Engineer: The binder covers a long, mostly helical face of the target, a stripe of phenylalanines edged with charged side chains. The target is a DUF1640 domain-containing protein from an Acidimicrobiales bacterium, possibly just one domain of it.

Target sequence: MKAATAISAYAERFNGIEARFDTFELRFDLLANDMDRRFAEVDRRFDTLSSEMNRRFAEVDRRMDRLETKLDHRFGWQTVMMTALGVLILFGDPIRASLGI

Starting 83-residue minibinder: QSHLIENYIKLKQPYEANQKARENFKQAKKFIRSLRKTVLKTASDEEELEKGYEIIKKIAEESLKNGSESHDEIEESLKSIPF

Predicted structure:
């Protein structure tokens, strides 16, 4: 009787201590979940930026190809060289940075 | 652009602190369970049981205090990060 009652009262108090620990473990898990969402958002924004940069480089390539094609059909070699120089002057910073010039 | 990379770096420190605090709580919980088993095995009367409980409670209160301080620091750190 006495030992069983004392053990039961002790178990209830100890279970209260464990419940407090479980609460803080859950709170730390909730903070981790919040941070996981923020990391996923950063990753998504990096993917978007990378896709936009690739699209812009592809557009530049298409513009360069169209210009080269038109010049080959219409103008002599001197005109092609002058246009290439003009393109470098107008768009030189991205091209020079890319080529290391 | 540089803000995005900076925010990523700012998140890494509180994330690691949170994982450490979580692990510390797991270890404290395991230690307290071990102490509970020892008290139940070795206590011969209600007085020894009560003394064992008070030791466990004191250790638990200190661990909970430290955990509360760590949680509040981590939560405050996260409020300063924009998103």
């Amino acid at each position: 009787m006495k030992a069983a009652t004392a053990i039961s009262a002790y178990a209830e108090r100890f279970n209260g201590i464990e419940a407090r620990f479980d609460t803080f473990e859950l709170r730390f898990d909730l903070l981790a979940n919040d941070m996981d969402r923020r990391f996923a958002e950063v990753d998504r924004r990096f993917d978007t930026l990378s896709s936009e940069m690739n699209r812009r480089f592809a557009e530049v390539d298409r513009r360069m190809d169209r210009l080269e094609t038109k010049l080959d059909h219409r103008f002599g070699w001197q005109t092609v060289m002058m246009t290439a120089l003009g393109v470098l002057i107008l768009f030189g910073d991205p091209i020079r940075a890319s080529l290391g010039i | 652009q540089s803000h995005l990379i900076e925010n990523y770096i700012k998140l890494k420190q509180p994330y690691e602190a949170n994982q450490k605090a979580r692990e510390n709580f797991k270890q404290a919980k395991k230690f307290i369970r071990s102490l509970r088993k020892t008290v139940l095995k070795t206590a011969s009367d209600e007085e020894e049981l009560e003394k064992g409980y008070e030791i466990i409670k004191k250790i638990a209160e200190e661990s909970l205090k430290n955990g509360s301080e760590s949680h509040d620091e981590i939560e405050e750190s996260l409020k300063s990060i924009p998103f």

Analyst: Every structure and outcome here is computed, with no binding measurements behind it. Each mutant of the binder is compared with the parent sequence, the best design up to that point.

Engineer: Binder Glu50, in the second helix, forms a salt bridge with target Arg13. What is the expected affinity change for E50D?

Analyst: None to speak of. Aspartate keeps the bridge, so a shorter acid apparently suffices.

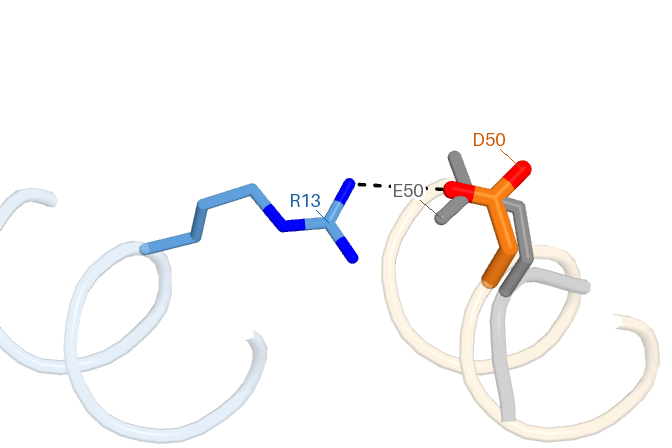
E50D beside target Arg13, with the old side chain gray, the new one orange and target residues blue. Here and below, any dashes link polar atoms that lie close in one sampled model; the description keeps to bonds found in a majority of the models.

Engineer: In A21P/R36Q/L40H/E75I, the original residues touch target Phe28, Tyr10 and Phe14, Tyr10, and Leu31, respectively. Would it help or hurt?

Analyst: Hurt, by the prediction. No reliable bound arrangement emerges. Proline may disrupt the first helix, but no mutation can be singled out.

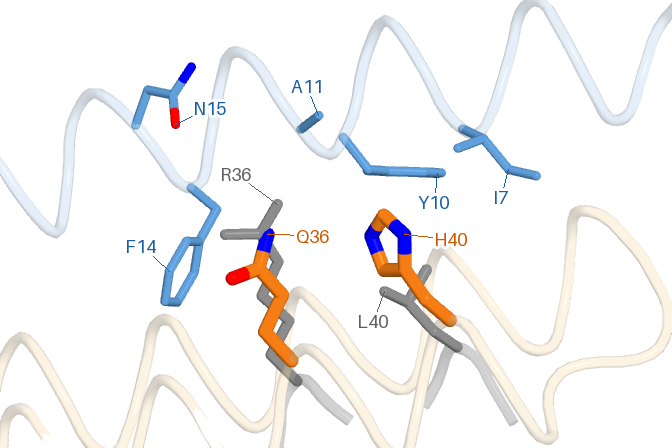
R36Q and L40H with target Ile7, Tyr10, Ala11, Phe14 and Asn15.

Engineer: Binder Leu11, in the first helix, rests on target Arg38 and Phe39. Should L11I be avoided?

Analyst: Yes, predicted binding drops. Isoleucine keeps those partners and adds target Met35, but binder Phe83 loses its backbone hydrogen bond to target Arg38. Branching near the backbone may disturb the local fit.

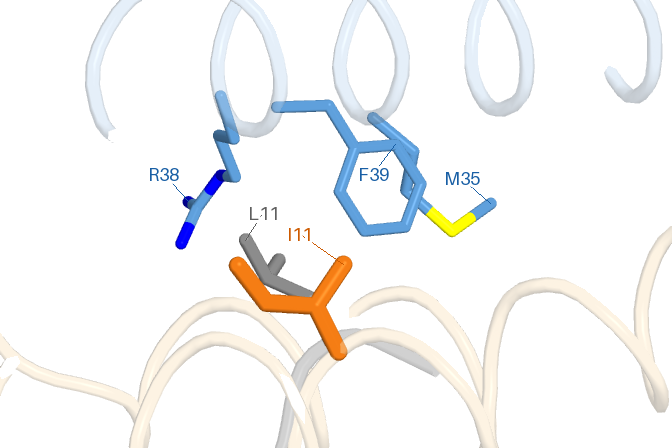
L11I with target Met35, Arg38 and Phe39.

Engineer: Binder Phe25, midway along that helix, meets target Phe21, Phe24, Glu25 and Phe28. Identify the impact of F25L on binding strength.

Analyst: Predicted strength increases, and F25L enters the parent sequence. Leucine keeps the same neighbors, though binder His71 loses a hydrogen bond to target Arg27. A smaller hydrophobe may settle more easily among the crowded rings.

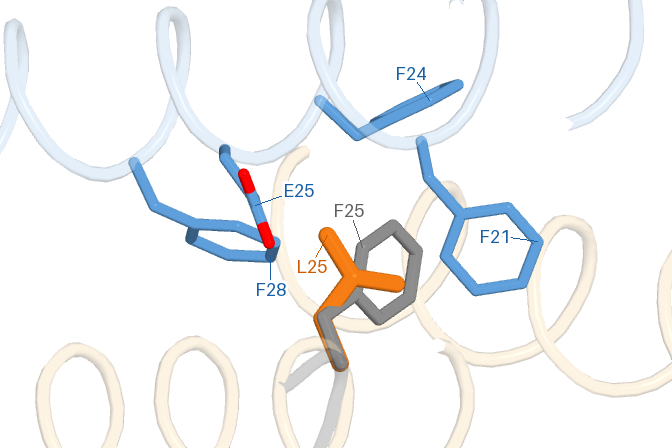
F25L with target Phe21, Phe24, Glu25 and Phe28.

Engineer: Binder Asn18 hydrogen-bonds to the backbone of target Phe28 and touches Met35. Binder Ala28 meets target Phe21, Val39 meets Tyr10, and Tyr53 meets Tyr10, Arg13 and Ile17. After N18V/A28N/V39A/Y53W, does it bind more or less avidly?

Analyst: Far less avidly, the prediction suggests. Binder Val18 shifts to target Leu31 and Ala32 without that hydrogen bond, Ala39 loses steady contact, and Asn28 puts a polar group against target Phe21. Any of these could outweigh the tryptophan's added contact with target Phe14.

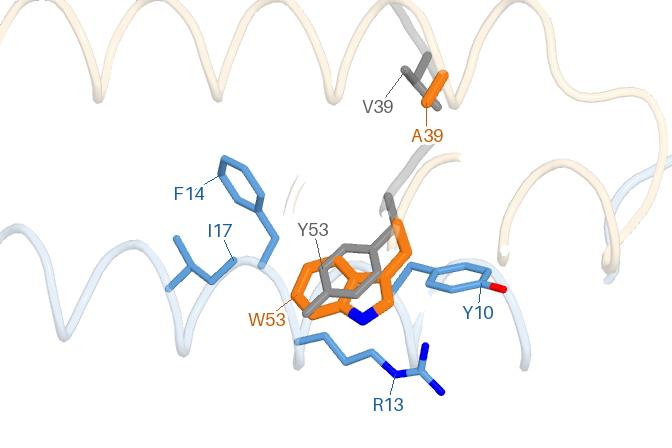
Y53W and V39A with target Tyr10, Arg13, Phe14 and Ile17.

Engineer: Binder Tyr15 lies on target Met35 and Phe39, and binder His71 on target Arg27, Phe28 and Leu31. Binder Glu50 and Tyr53 both touch target Arg13. What affinity change is expected for Y15F/E50D/Y53V/H71Y?

Analyst: A large decrease, with no dependable placement of the binder. E50D was neutral alone, so suspicion falls on the other mutations or their combination.

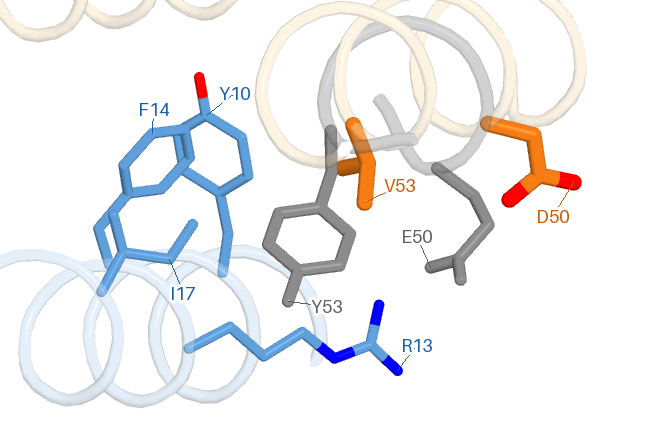
Y53V and E50D, laid onto the parent's pose, with target Tyr10, Arg13, Phe14 and Ile17.

Engineer: Binder Leu40, late in the first helix, touches target Tyr10 and makes a backbone hydrogen bond to Lys2. Would L40E help or hurt?

Analyst: Neither, really, as modelled. The binder shifts, glutamate only grazes target Ile7, and the backbone bonds from binder positions 40 and 43 to target Lys2 disappear. Those contacts seem dispensable.

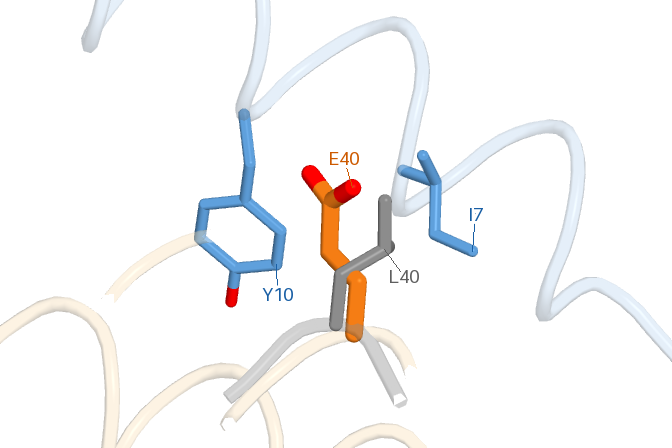
L40E with target Ile7 and Tyr10.

Engineer: Binder Pro14, within the first helix, just brushes target Met35. Should P14A be avoided?

Analyst: No, it boosts predicted binding and joins the parent sequence. Alanine's contact is equally faint, while binder Phe83 gains target Arg45. The likely benefit is a more regular helix, since alanine restores the backbone NH that proline lacks.

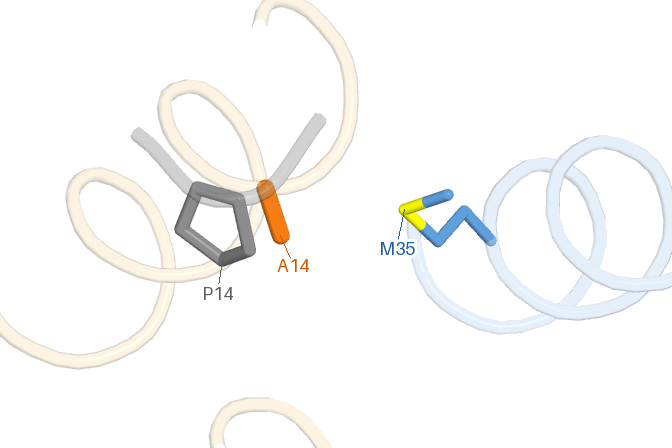
P14A beside target Met35.

Engineer: Binder Arg36 touches target Tyr10 and Phe14, Tyr53 covers Tyr10, Arg13 and Ile17, Gly67 skims Phe24 and Phe28, and terminal Phe83 meets Arg38, Glu41, Val42 and Arg45. How does R36A/Y53K/G67K/F83L affect binding strength?

Analyst: Computed strength falls sharply. The binder docks differently, with its Lys53 near the like-charged target Arg27 and its Leu83 on target Val60. Lysines may suit the original aromatic patches poorly, though their effect isn't isolated.

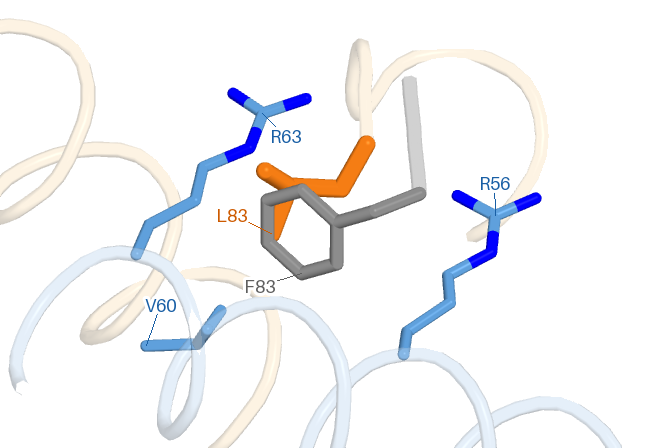
F83L, with the old binder laid onto the new pose, near target Arg56, Val60 and Arg63.

Engineer: Take F83L alone. Besides that packing, binder Phe83 makes a backbone hydrogen bond to target Arg38. More avid binding, or less?

Analyst: Apparently neither; modelled binding looks unchanged. Leucine loses the bond and target Glu41 but still covers Arg38, Val42 and Arg45. This mutation alone doesn't explain the previous mutant's decline.

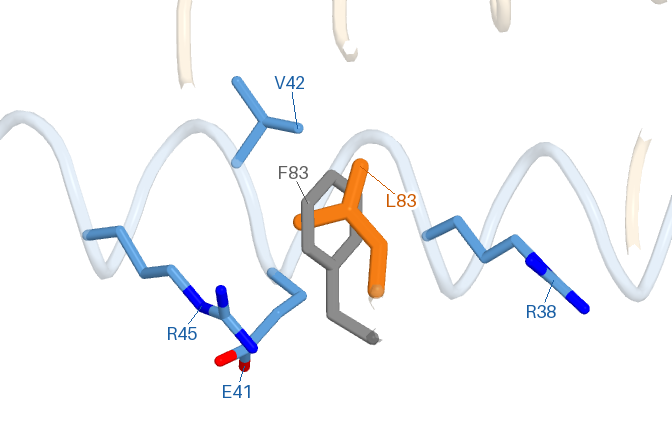
F83L with target Arg38, Glu41, Val42 and Arg45.

Engineer: Binder Leu4 sits on target Arg45 and Phe46, Glu46 on Ala6, and Ser68 on Phe24, while its loop residue Ser44 has no lasting partner. What is the expected affinity change for L4Y/S44K/E46I/S68M?

Analyst: A steep decrease. The complex is too uncertain to read contacts from. Bulkier residues at binder positions 4 and 68 might crowd the target, but that is conjecture.

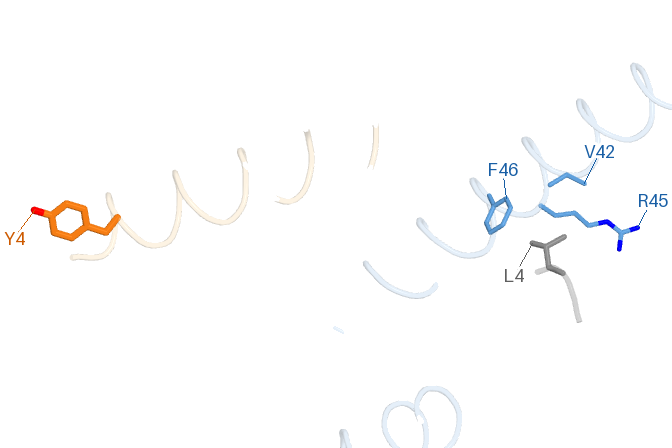
L4Y, laid onto the parent's pose, with target Val42, Arg45 and Phe46.

Engineer: Binder Lys29, in the first helix, touches target Phe21 and forms salt bridges with Asp22 and Glu25. Would K29M help or hurt?

Analyst: Neither, in the prediction. Methionine gives up the bridges and lies against target Phe14, Glu18 and Phe21. Nonpolar packing may offset the lost charge pairing.

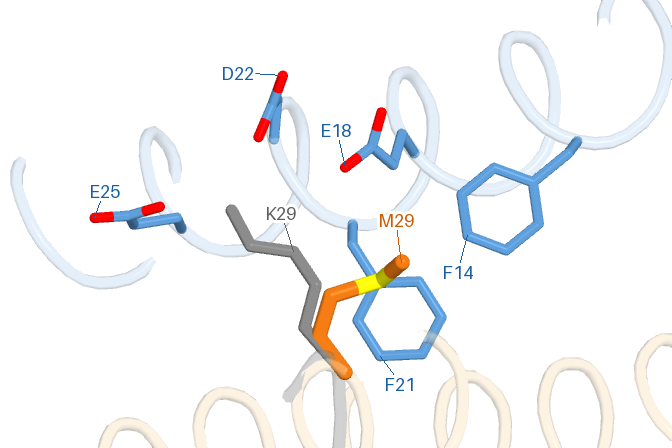
K29M with target Phe14, Glu18, Phe21, Asp22 and Glu25.

Engineer: Binder Arg22 lies against target Phe28 and pairs with Glu25 and Asp29. Should R22G be avoided?

Analyst: Not necessarily; it's predicted to be neutral. Glycine keeps only a glancing contact with target Phe28, so those salt bridges seem to contribute little.

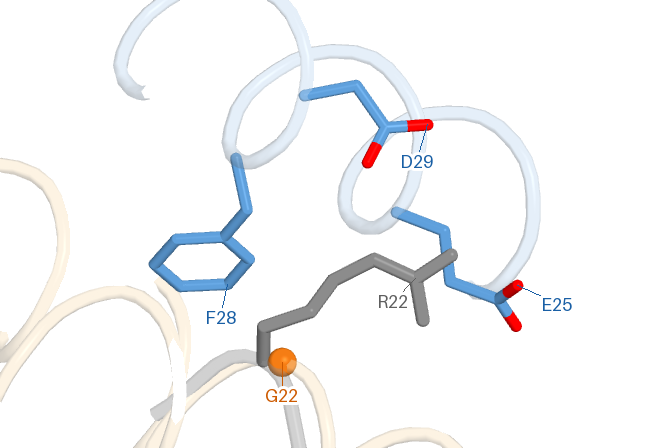
R22G with target Glu25, Phe28 and Asp29.

Engineer: R22E reverses the charge facing those same target acids. Identify its impact on binding strength.

Analyst: Predicted strength is essentially unaffected. Glutamate leans on target Phe28 despite the nearby negative Asp29. Solvent may screen the charges at this edge.

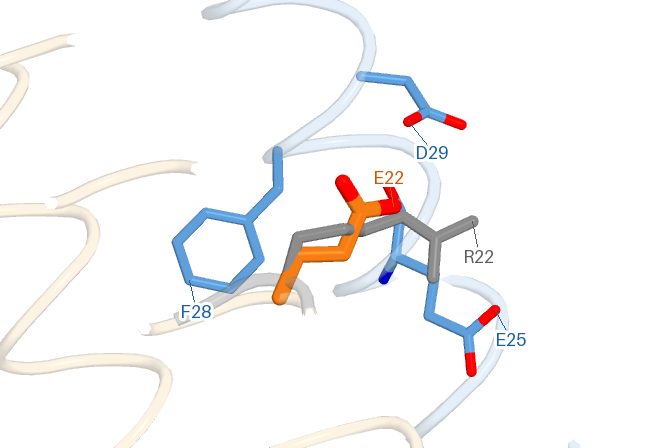
R22E with target Glu25, Phe28 and Asp29.

Engineer: Binder Tyr53, in the second helix, covers target Tyr10, Arg13 and Ile17. After Y53W alone, does it bind more or less avidly?

Analyst: Neither, according to the prediction. Tryptophan covers the same residues, so there seems to be room for a larger ring. That points to the other mutations, or the combination, in N18V/A28N/V39A/Y53W.

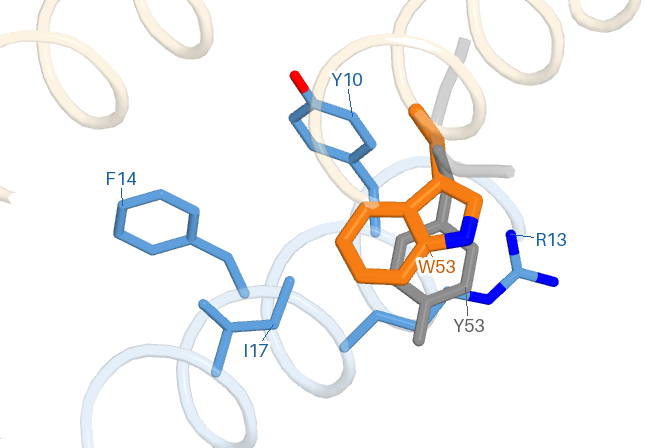
Y53W with target Tyr10, Arg13, Phe14 and Ile17.

Engineer: Binder Lys12 grazes target Phe39, Arg22 pairs with Glu25 and Asp29, and Gly67 skims Phe24 and Phe28. Binder His71 touches target Phe28 and Leu31 and again hydrogen-bonds to Arg27. What affinity change is expected for K12Q/R22L/G67A/H71I?

Analyst: An increase, and all four pass into the parent sequence. Binder Gln12 settles on target Phe39, Leu22 on Glu25 and Phe28, Ala67 on Phe24 and Phe28, and Ile71 on Phe24, Arg27, Phe28 and Leu31. Fuller nonpolar cover of the rings, perhaps with a steadier helix from alanine, could explain it, but the credit belongs to the set.

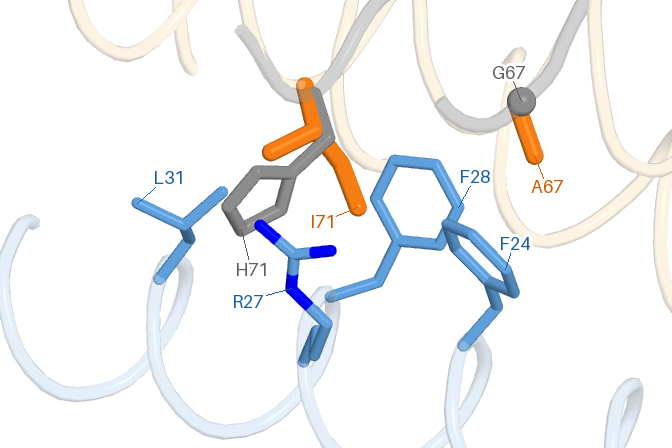
H71I and G67A with target Phe24, Arg27, Phe28 and Leu31.

Engineer: Binder Leu25 and Ile71 both touch target Phe24 and Phe28, while binder Tyr53 and Ile56 both touch target Phe14. Would L25W/Y53F/I56V/I71F help or hurt?

Analyst: Hurt considerably, as computed, leaving no trustworthy binding mode. Large rings at binder positions 25 and 71 may overfill the space. That would fit the earlier preference for leucine at 25, though neither mutation is isolated.

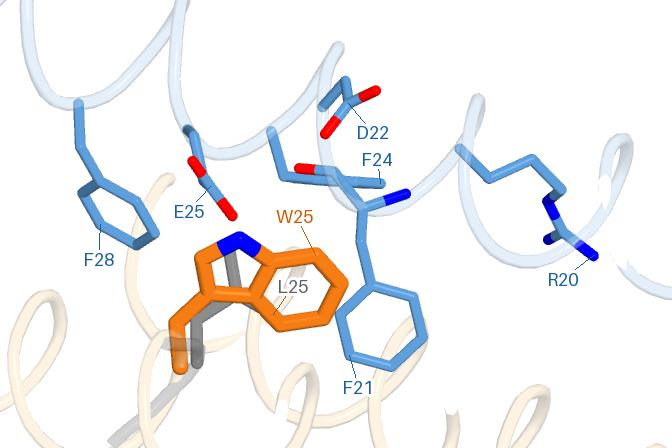
L25W, laid onto the parent's pose, with target Arg20, Phe21, Asp22, Phe24, Glu25 and Phe28.

Engineer: In this parent sequence, binder Phe83 rests on target Glu41, Val42 and Arg45, with its backbone bonded to Arg38. Should F83L be avoided here?

Analyst: Not necessarily; the prediction is neutral again. Leucine drops the hydrogen bond but lies against target Arg38, Val42 and Arg45, so either hydrophobe seems adequate.

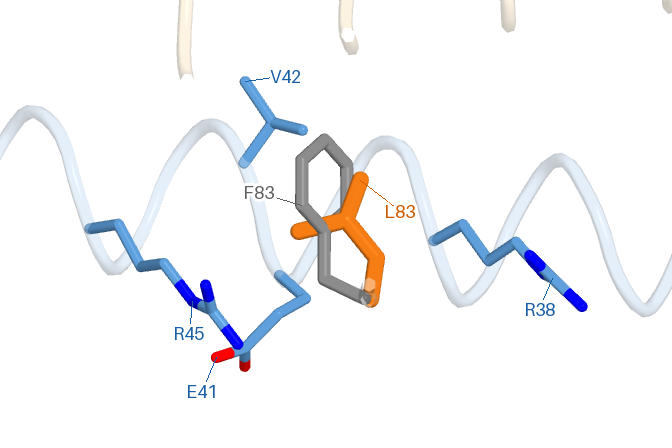
F83L with target Arg38, Glu41, Val42 and Arg45.

Engineer: Which design comes out best overall?

Analyst: The one carrying K12Q/P14A/R22L/F25L/G67A/H71I. It is predicted to bind far better than the starting design, with a confidently modelled interface.

Final sequence: QSHLIENYIKLQQAYEANQKALENLKQAKKFIRSLRKTVLKTASDEEELEKGYEIIKKIAEESLKNASESIDEIEESLKSIPF

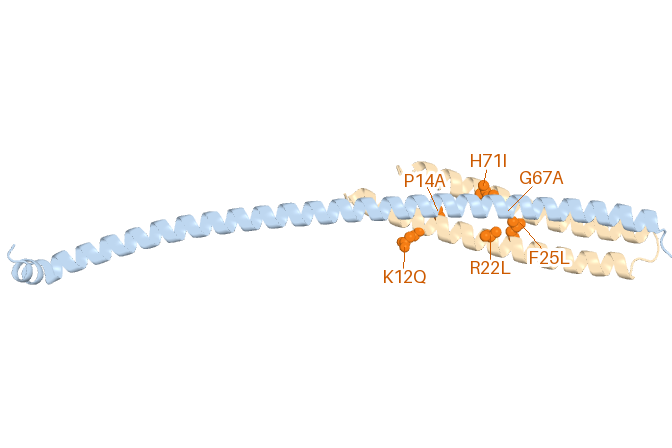
The whole final complex, with the target pale blue, the binder pale orange and side chains that differ from the start as orange spheres.

Engineer: What does this target want from a binder?

Analyst: The predictions favor well-fitted nonpolar cover along its phenylalanine stripe. At the center, binder Leu22, Leu25, Leu64, Ala67 and Ile71 surround target Phe21, Phe24 and Phe28, and Asn18 hydrogen-bonds to the target backbone. Toward one end, binder Leu4, Tyr8, Leu11 and Tyr15 cover the stretch from target Met35 to Phe46. Toward the other, tyrosine or tryptophan at binder position 53 covers target Tyr10 and Ile17, and Ile56 meets target Phe14. Several of these were never varied alone, so their roles are inferred from contacts.

The salt bridges from binder positions 22 and 29 look optional, position 50 accepts either acid, and position 83 takes phenylalanine or leucine. The predictions argue against proline at binder position 14, isoleucine at 11 and phenylalanine at 25. More tentatively, they disfavor other proline substitutions in the helices, and bulky rings or lysines pressed against the target's central phenylalanines.